The target was the Holliday junction-resolving endonuclease RuvC: MLILGIDPGTAIVGYGLVEARAGQTRALVYDCIRTPAGEDPCRRLATIYAGIRELIERLQPETMAVEELFFNKNSKTALAVGQARGVILLAAAHTGLPVAEYTPLEVKQAVAGFGRAPKEQVQRMVQALLGLEEKPRPDDVADALAVAVCHASFAPWRQREKEVAGR

The starting design was a 79-residue minibinder: DDDEDAAAERIMERSRLAFVRKHFRSKRAALAFLRAPLSMAEAALRRTPGGAPETRRQLRNQIKALRKALRELEREERQ

The predicted pose of the binder on its target:
């Protein structure tokens, strides 16, 4: 299973392609898309869309995994991240790529074993589970890999839940 | 160190059990959810060189917690 994890942002969009086979996980590609701080906001969103679309077409993932957006104290930042997330989801829709969404609690639970795990501990577990010599940088890339690893743990459960619910 | 590891393992064991008891309708699905991360951690440990002792320790702690959670869940009877 090829999973494209995405950490949405305006200045930095983290991404990571994880191969999951027989309970093993491997990072194949991971990096980020950067947009200039002084660029027109509409142009930044267009750059993100085009970049994500190119990744999907080139890497041919089977699923995109993203973290659910939770509002914080800075509502303007949350709106900007939401806009970036929207164009990323649109790129997935336009290419027919299924999207799986996970809460921050689910990501921490799957990767580190408890829902209140510090983010640094989650990132160290990503490094360990994927066999990376160093923690991926910037943090946005590590976070993208984390949601992809989370999906690798949840995918059998989500498929089983759909079958039980009689969809 | 040993005391810290044991405390962390207990936290992870309890958290994994609480999560699957809350979120799964069947024992089979709950077991599958715990077996996936166990397999990933075991595979990662096999690939981790001996020169990375902290990484190996973190993986061993996860494996111990997952194995305990699986054993506990497998012994439970649901009426």
């Amino acid at each position: 299973m090829l999973i494209l994890g995405i950490d949405p942002g305006t200045a930095i969009v983290g991404y990571g392609l994880v191969e999951a086979r027989a309970g093993q996980t491997r990072a194949l590609v991971y990096d980020c898309i950067r947009t200039p701080a002084g660029e027109d906001p509409c142009r930044r969103l267009a750059t993100i869309y085009a970049g994500i679309r190119e990744l999907i077409e080139r890497l041919q993932p089977e699923t995109m995994a993203v973290e659910e957006l939770f509002f914080n104290k800075n509502s303007k930042t949350a709106l900007a991240v939401g806009q970036a997330r929207g164009v990323i989801l649109l790129a997935a829709a336009h290419t027919g790529l299924p999207v799986a969404e996970y809460t921050p609690l689910e990501v921490k639970q799957a990767v580190a074993g408890f829902g209140r795990a510090p983010k640094e501990q989650v990132q160290r577990m990503v490094q360990a589970l994927l066999g990376l010599e160093e923690k991926p940088r910037p943090d946005d890339v590590a976070d993208a890999l984390a949601v992809a690893v989370c999906h690798a743990s949840f995918a059998p459960w989500r498929q089983r839940e759909k079958e039980v619910a009689g969809r | 160190d040993d005391d810290e590891d044991a405390a962390a393992e207990r936290i992870m064991e309890r958290s994994r059990l609480a999560f699957v008891r809350k979120h799964f309708r069947s024992k089979r699905a709950a077991l599958a959810f715990l077996r996936a991360p166990l397999s990933m951690a075991e595979a990662a440990l096999r690939r981790t060189p001996g020169g990375a002792p902290e990484t190996r320790r973190q993986l061993r702690n996860q494996i111990k917690a997952l194995r305990k959670a699986l054993r506990e869940l497998e012994r439970e009877e649901r009426q």

The binder laid three helices across a mostly helical site. Helix 1 met RuvC's Gln109 and the loop around Phe114, helix 2 reached from Phe154 and Arg160 to Gly23 and Thr25, and helix 3 rested near Met125 and Ala128. Nothing was measured: all structures and outcomes here were computed. Each candidate was made from the working design, the best so far, and compared with it.

## Candidate 1: Ser15

The first mutation put aspartate in place of the binder's Ser15, which hydrogen-bonded to RuvC's Gln109 and Gly113 backbone and leaned on Phe114. The prediction was a probable impairment, so serine stayed. Aspartate still touched Phe114 but traded both bonds for one to the Gly115 backbone. A small, neutral hydroxyl probably suited this loop better than a charge.

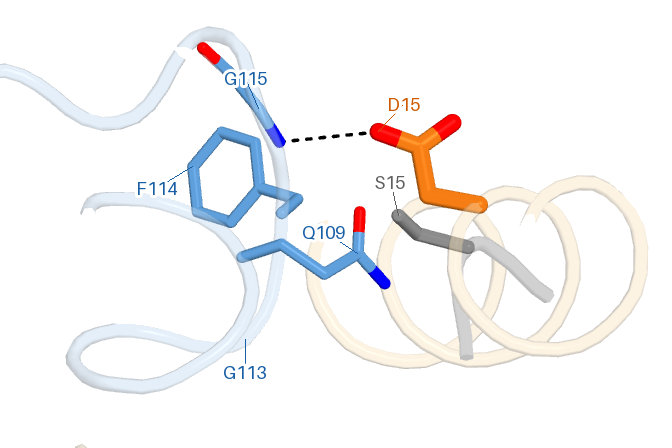
Aspartate (orange) in place of Ser15 (gray), with RuvC's Gln109, Gly113, Phe114 and Gly115 in blue. In every panel, a dashed line is a polar contact in that particular model; only those that persist from model to model count as bonds in the text.

## Candidate 2: Arg16 and Phe33

This candidate had leucine in place of Arg16, which touched RuvC's Gly113, and tryptophan in place of Phe33, which lay against RuvC's Phe154. Once both mutations were made, the modelled interaction was strengthened, and this became the working design. Leucine kept the Gly113 contact, while tryptophan spread across the target's Gln109, Ala110, Ser153 and Phe154. The larger ring plausibly filled spare room, though neither mutation was tested alone.

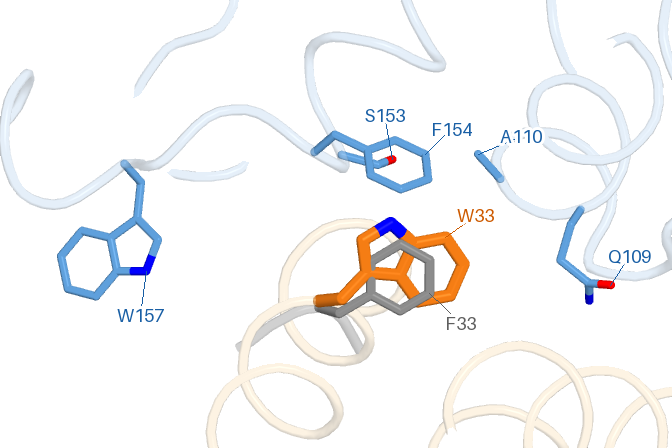
Tryptophan in place of Phe33, beside RuvC's Gln109, Ala110, Ser153 and Phe154.

## Candidate 3: Gln62

On helix 3, arginine went in place of Gln62, which bonded to RuvC's Val111 backbone and touched Ala112 and Met125. Computed affinity declined, and the mutation was dropped. Arginine bonded to the target's Ala110 backbone instead, and the binder's Gln58 lost hold of Arg124 and Met125 on RuvC. The longer side chain may have unsettled its neighbour.

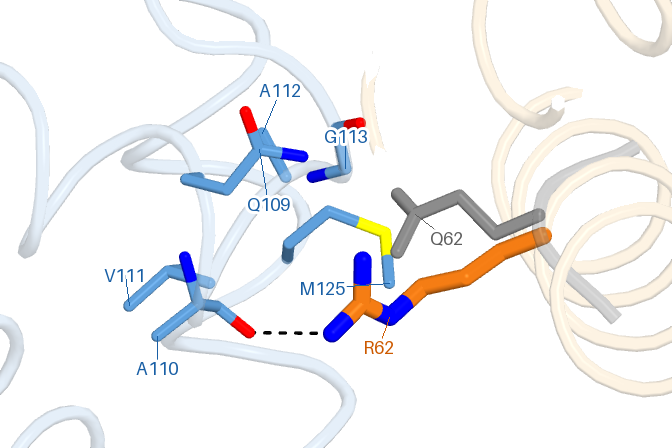
Arginine in place of Gln62, near RuvC's Ala110, Val111, Ala112 and Met125.

## Candidate 4: Met12 and Gln62

Arginine in place of Gln62 returned, joined by glutamine in place of Met12, which rested on RuvC's Gly113. Predicted binding was far weaker than the working design's, and neither was kept. Arginine again bonded to the target's Ala110, while Gln12 only grazed the loop. Since arginine alone cost less, losing methionine's nonpolar contact probably added to the damage.

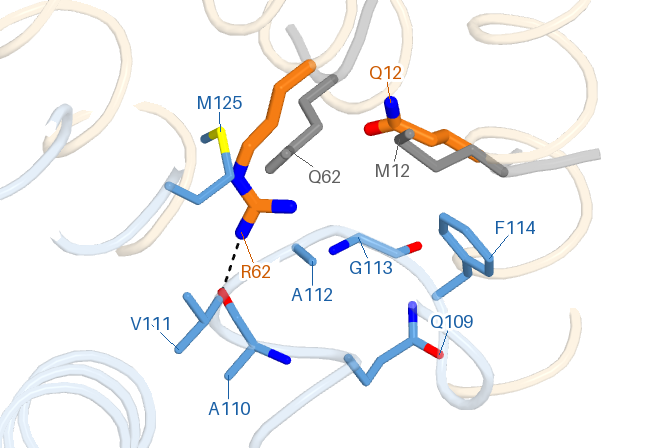
Glutamine in place of Met12 and arginine in place of Gln62, with RuvC's Ala110, Gly113 and Met125.

## Candidate 5: Arg47

Next came glycine in place of Arg47, a helix 2 residue hydrogen-bonded to RuvC's Leu129 backbone. The modelled interaction lost strength, so arginine remained. Glycine made no lasting target contact. With no side chain it could not span the gap, and it may also have loosened the helix.

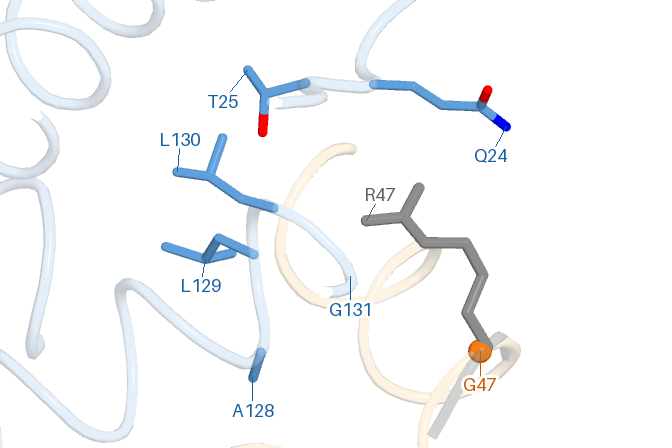
Glycine in place of Arg47, facing RuvC's Thr25, Ala128 and Leu129.

## Candidate 6: Ala43

Leucine went in place of Ala43, which sat against RuvC's Gln24. The prediction classed this as affinity-reducing, and it was set aside. Leucine touched both Gly23 and Gln24, but the backbone hydrogen bond between the binder's Met40 and the target's Gly23 disappeared. Extra bulk probably wedged the chains apart.

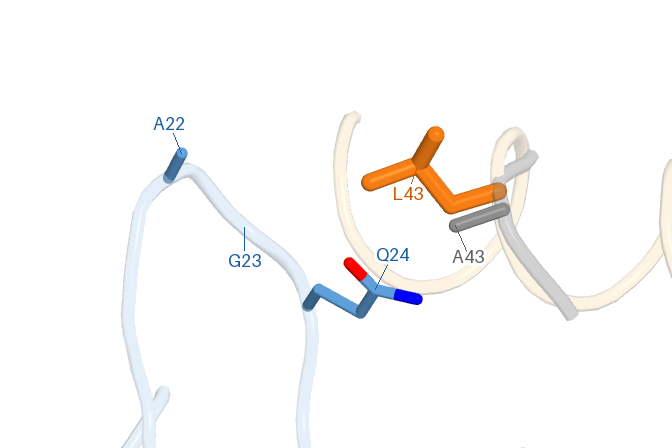
Leucine in place of Ala43, beside RuvC's Ala22, Gly23 and Gln24.

## Candidate 7: Phe19 and Met40

Here valine stood in place of Phe19 and glycine in place of Met40. The phenylalanine had nestled among RuvC's Leu105, Glu106, Gln109 and Phe154, and the methionine had touched Thr25 and bonded to Gly23. The computed verdict was a probable impairment, and a large one, so both were discarded. No reliable bound arrangement emerged, leaving no contacts to interpret. Lost hydrophobic surface was a plausible cause, at either position or both.

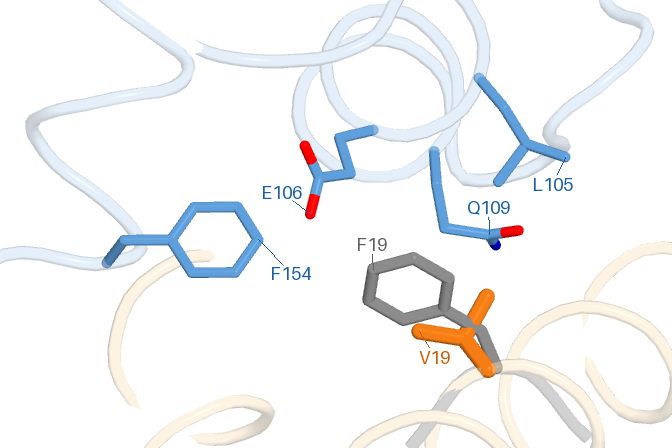
Valine in place of Phe19, overlaid on the earlier design's pose with RuvC's Leu105, Glu106, Gln109 and Phe154.

## Candidate 8: Leu16 and Pro37

This pair put asparagine in place of Leu16, which touched RuvC's Gly113, and aspartate in place of Pro37, which skimmed its Ala110 and Ser153. With both made, the predicted interaction was roughly preserved, and the working design stood. Asparagine hydrogen-bonded to the target's Gln109 and aspartate to Ser153, while the binder's Gln62 lost its backbone partner. The new bonds may only have repaid that loss and the cost of shedding water.

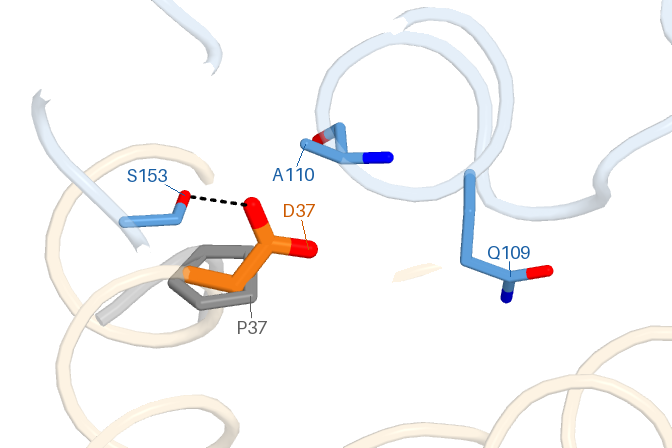
Aspartate in place of Pro37, near RuvC's Gln109, Ala110 and Ser153.

## Candidate 9: Arg47 and Leu59

Tryptophan in place of Arg47, the partner of RuvC's Leu129 backbone, came with methionine in place of Leu59, which touched RuvC's Met125. In silico, affinity fell sharply, and the pair was rejected. Methionine reached further, to the target's Ala128 and Leu129, but tryptophan merely brushed Gln24, and the binder's Gln58 let go of Arg124. The missing arginine bond likely contributed, though the two effects were not separated.

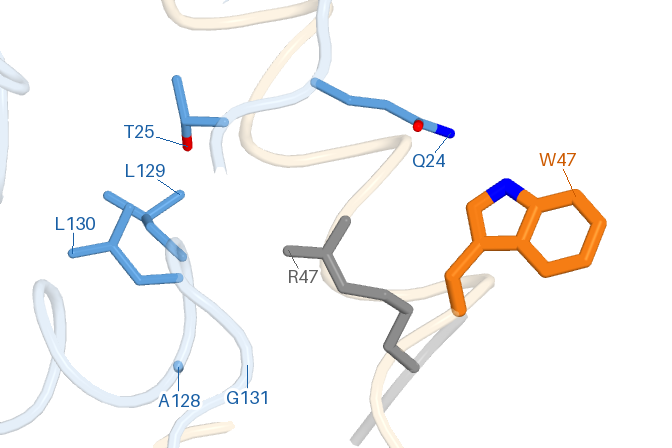
Tryptophan in place of Arg47, with RuvC's Gln24, Ala128 and Leu129.

## Candidate 10: Thr55

Aspartate went in place of Thr55, which lay against RuvC's Arg124. Binding was predicted to be weaker, so threonine stayed. Aspartate formed no salt bridge with that arginine and touched Ala128 instead, while the binder's Gln58, Leu59 and Gln62 all gave up contacts. The charge may have shifted how helix 3 sat.

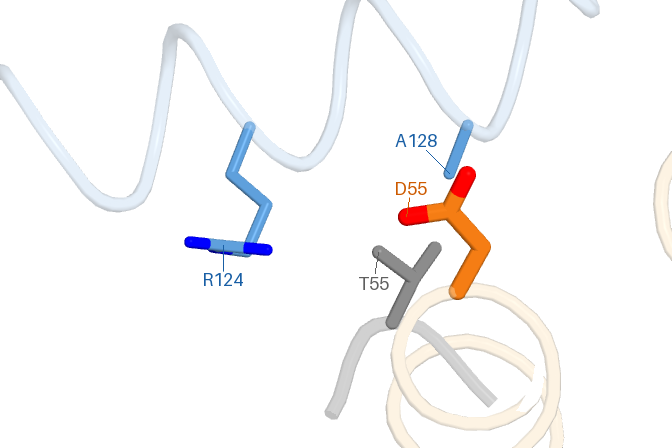
Aspartate in place of Thr55, beside RuvC's Arg124 and Ala128.

## Candidate 11: Ala36 and Gln58

This candidate carried histidine in place of Ala36, which touched RuvC's Ser153, and tryptophan in place of Gln58, which hydrogen-bonded to RuvC's Arg124 and Gln121 backbone. The computed interaction lost strength, and neither carried forward. Tryptophan kept contact but lacked those bonds. Histidine bonded to the target's Ala152 backbone, yet helix 2 lost contacts at Gly23 and Gln24. Either larger residue could have been responsible.

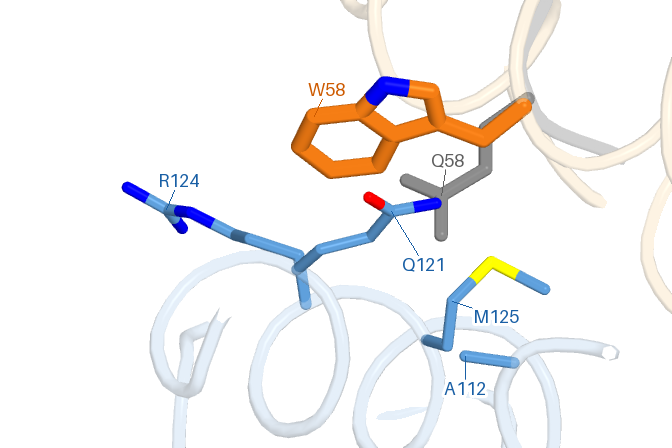
Tryptophan in place of Gln58, with RuvC's Gln121, Arg124 and Met125.

## Candidate 12: Arg47

Leucine was tried in place of Arg47, still bonded to RuvC's Leu129 backbone. It was predicted to be strongly affinity-reducing and was not kept. Leucine found no stable partner, and contacts elsewhere were unchanged. This suggested a need for arginine's reach and hydrogen bonding, although the contacts did not explain why leucine fared worse than glycine.

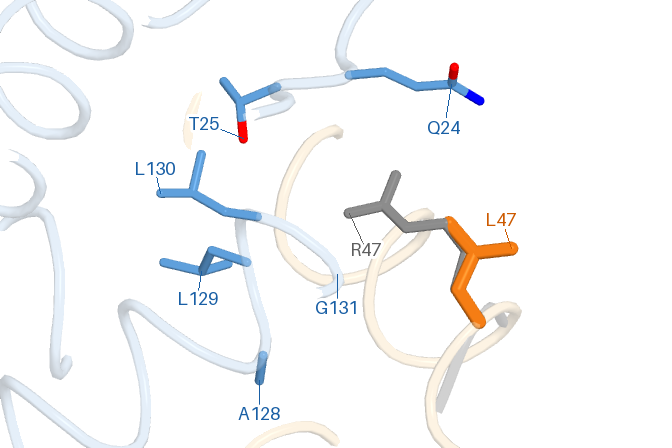
Leucine in place of Arg47, facing RuvC's Thr25, Ala128 and Leu129.

## Candidate 13: Ala32

On helix 2, isoleucine went in place of Ala32, which had no consistent contact with RuvC. The prediction was a probable improvement, and isoleucine joined the working design. It settled against the target's Pro156, Trp157 and Arg160, and the binder's Ala36 also reached Pro156. The branched hydrocarbon likely covered a largely nonpolar patch beyond alanine's reach.

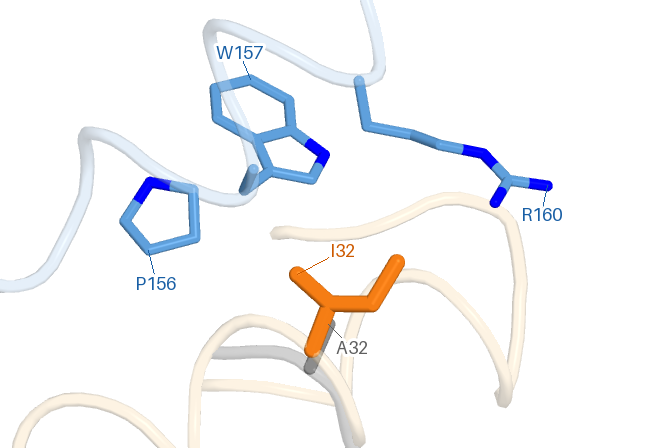
Isoleucine in place of Ala32, beside RuvC's Pro156, Trp157 and Arg160.

## Candidate 14: Gln58

Aspartate stood in place of Gln58, which touched RuvC's Gln121 and Met125 and hydrogen-bonded to Arg124. After this mutation the modelled interaction held at about the same strength, so glutamine remained. Aspartate formed a salt bridge with Arg124 but no longer touched Met125. The charge pair may simply have offset the lost packing.

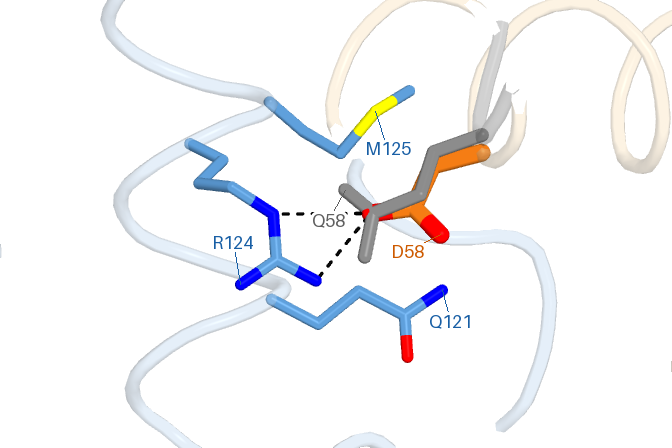
Aspartate in place of Gln58, near RuvC's Gln121, Arg124 and Met125.

## Candidate 15: Met40 and Ala41

Leucine in place of Met40 was paired with histidine in place of Ala41. The methionine had bonded to RuvC's Gly23 through its backbone and touched Thr25 and Ser153, while the alanine hardly reached Leu129. In silico, affinity was about on par with the working design, which was retained. Leucine lay along the target's Gly23, Gln24, Thr25 and Ala152 without that bond, and histidine bonded to the Val111 backbone. Gains and losses apparently cancelled.

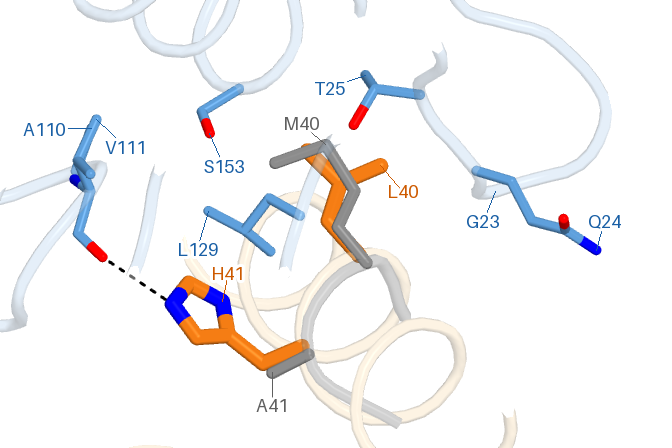
Leucine in place of Met40 and histidine in place of Ala41, with RuvC's Gly23, Thr25, Val111 and Leu129.

## The best design and what RuvC wanted

Candidate 13 was the best overall, predicted to bind far better than the start. It carried leucine in place of Arg16, isoleucine in place of Ala32 and tryptophan in place of Phe33.

Its sequence was: DDDEDAAAERIMERSLLAFVRKHFRSKRAALIWLRAPLSMAEAALRRTPGGAPETRRQLRNQIKALRKALRELEREERQ

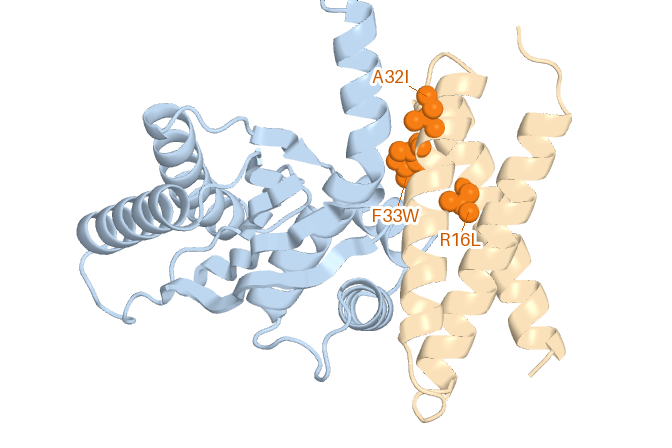
The final complex, with RuvC in pale blue, the binder in pale orange and its mutated side chains as orange spheres.

The predictions favored large hydrophobic binder residues around RuvC's Phe154 and Trp157: isoleucine at 32 and, on evidence from paired mutations, aromatic rings at 19 and 33. Around these they favored well-placed hydrogen bonds, from a small serine at 15, a long arginine at 47 and glutamine at 62. Position 58 accepted glutamine or aspartate opposite the target's Arg124, and position 43 preferred compact alanine beside its Gln24.

The changes to avoid were aspartate at binder positions 15 or 55, bulk at 43, arginine at 62, removal of Arg47 and probably a polar residue at 12. Extra hydrogen bonds or a salt bridge did not ensure better predicted binding, and the gains came in candidates that extended packing.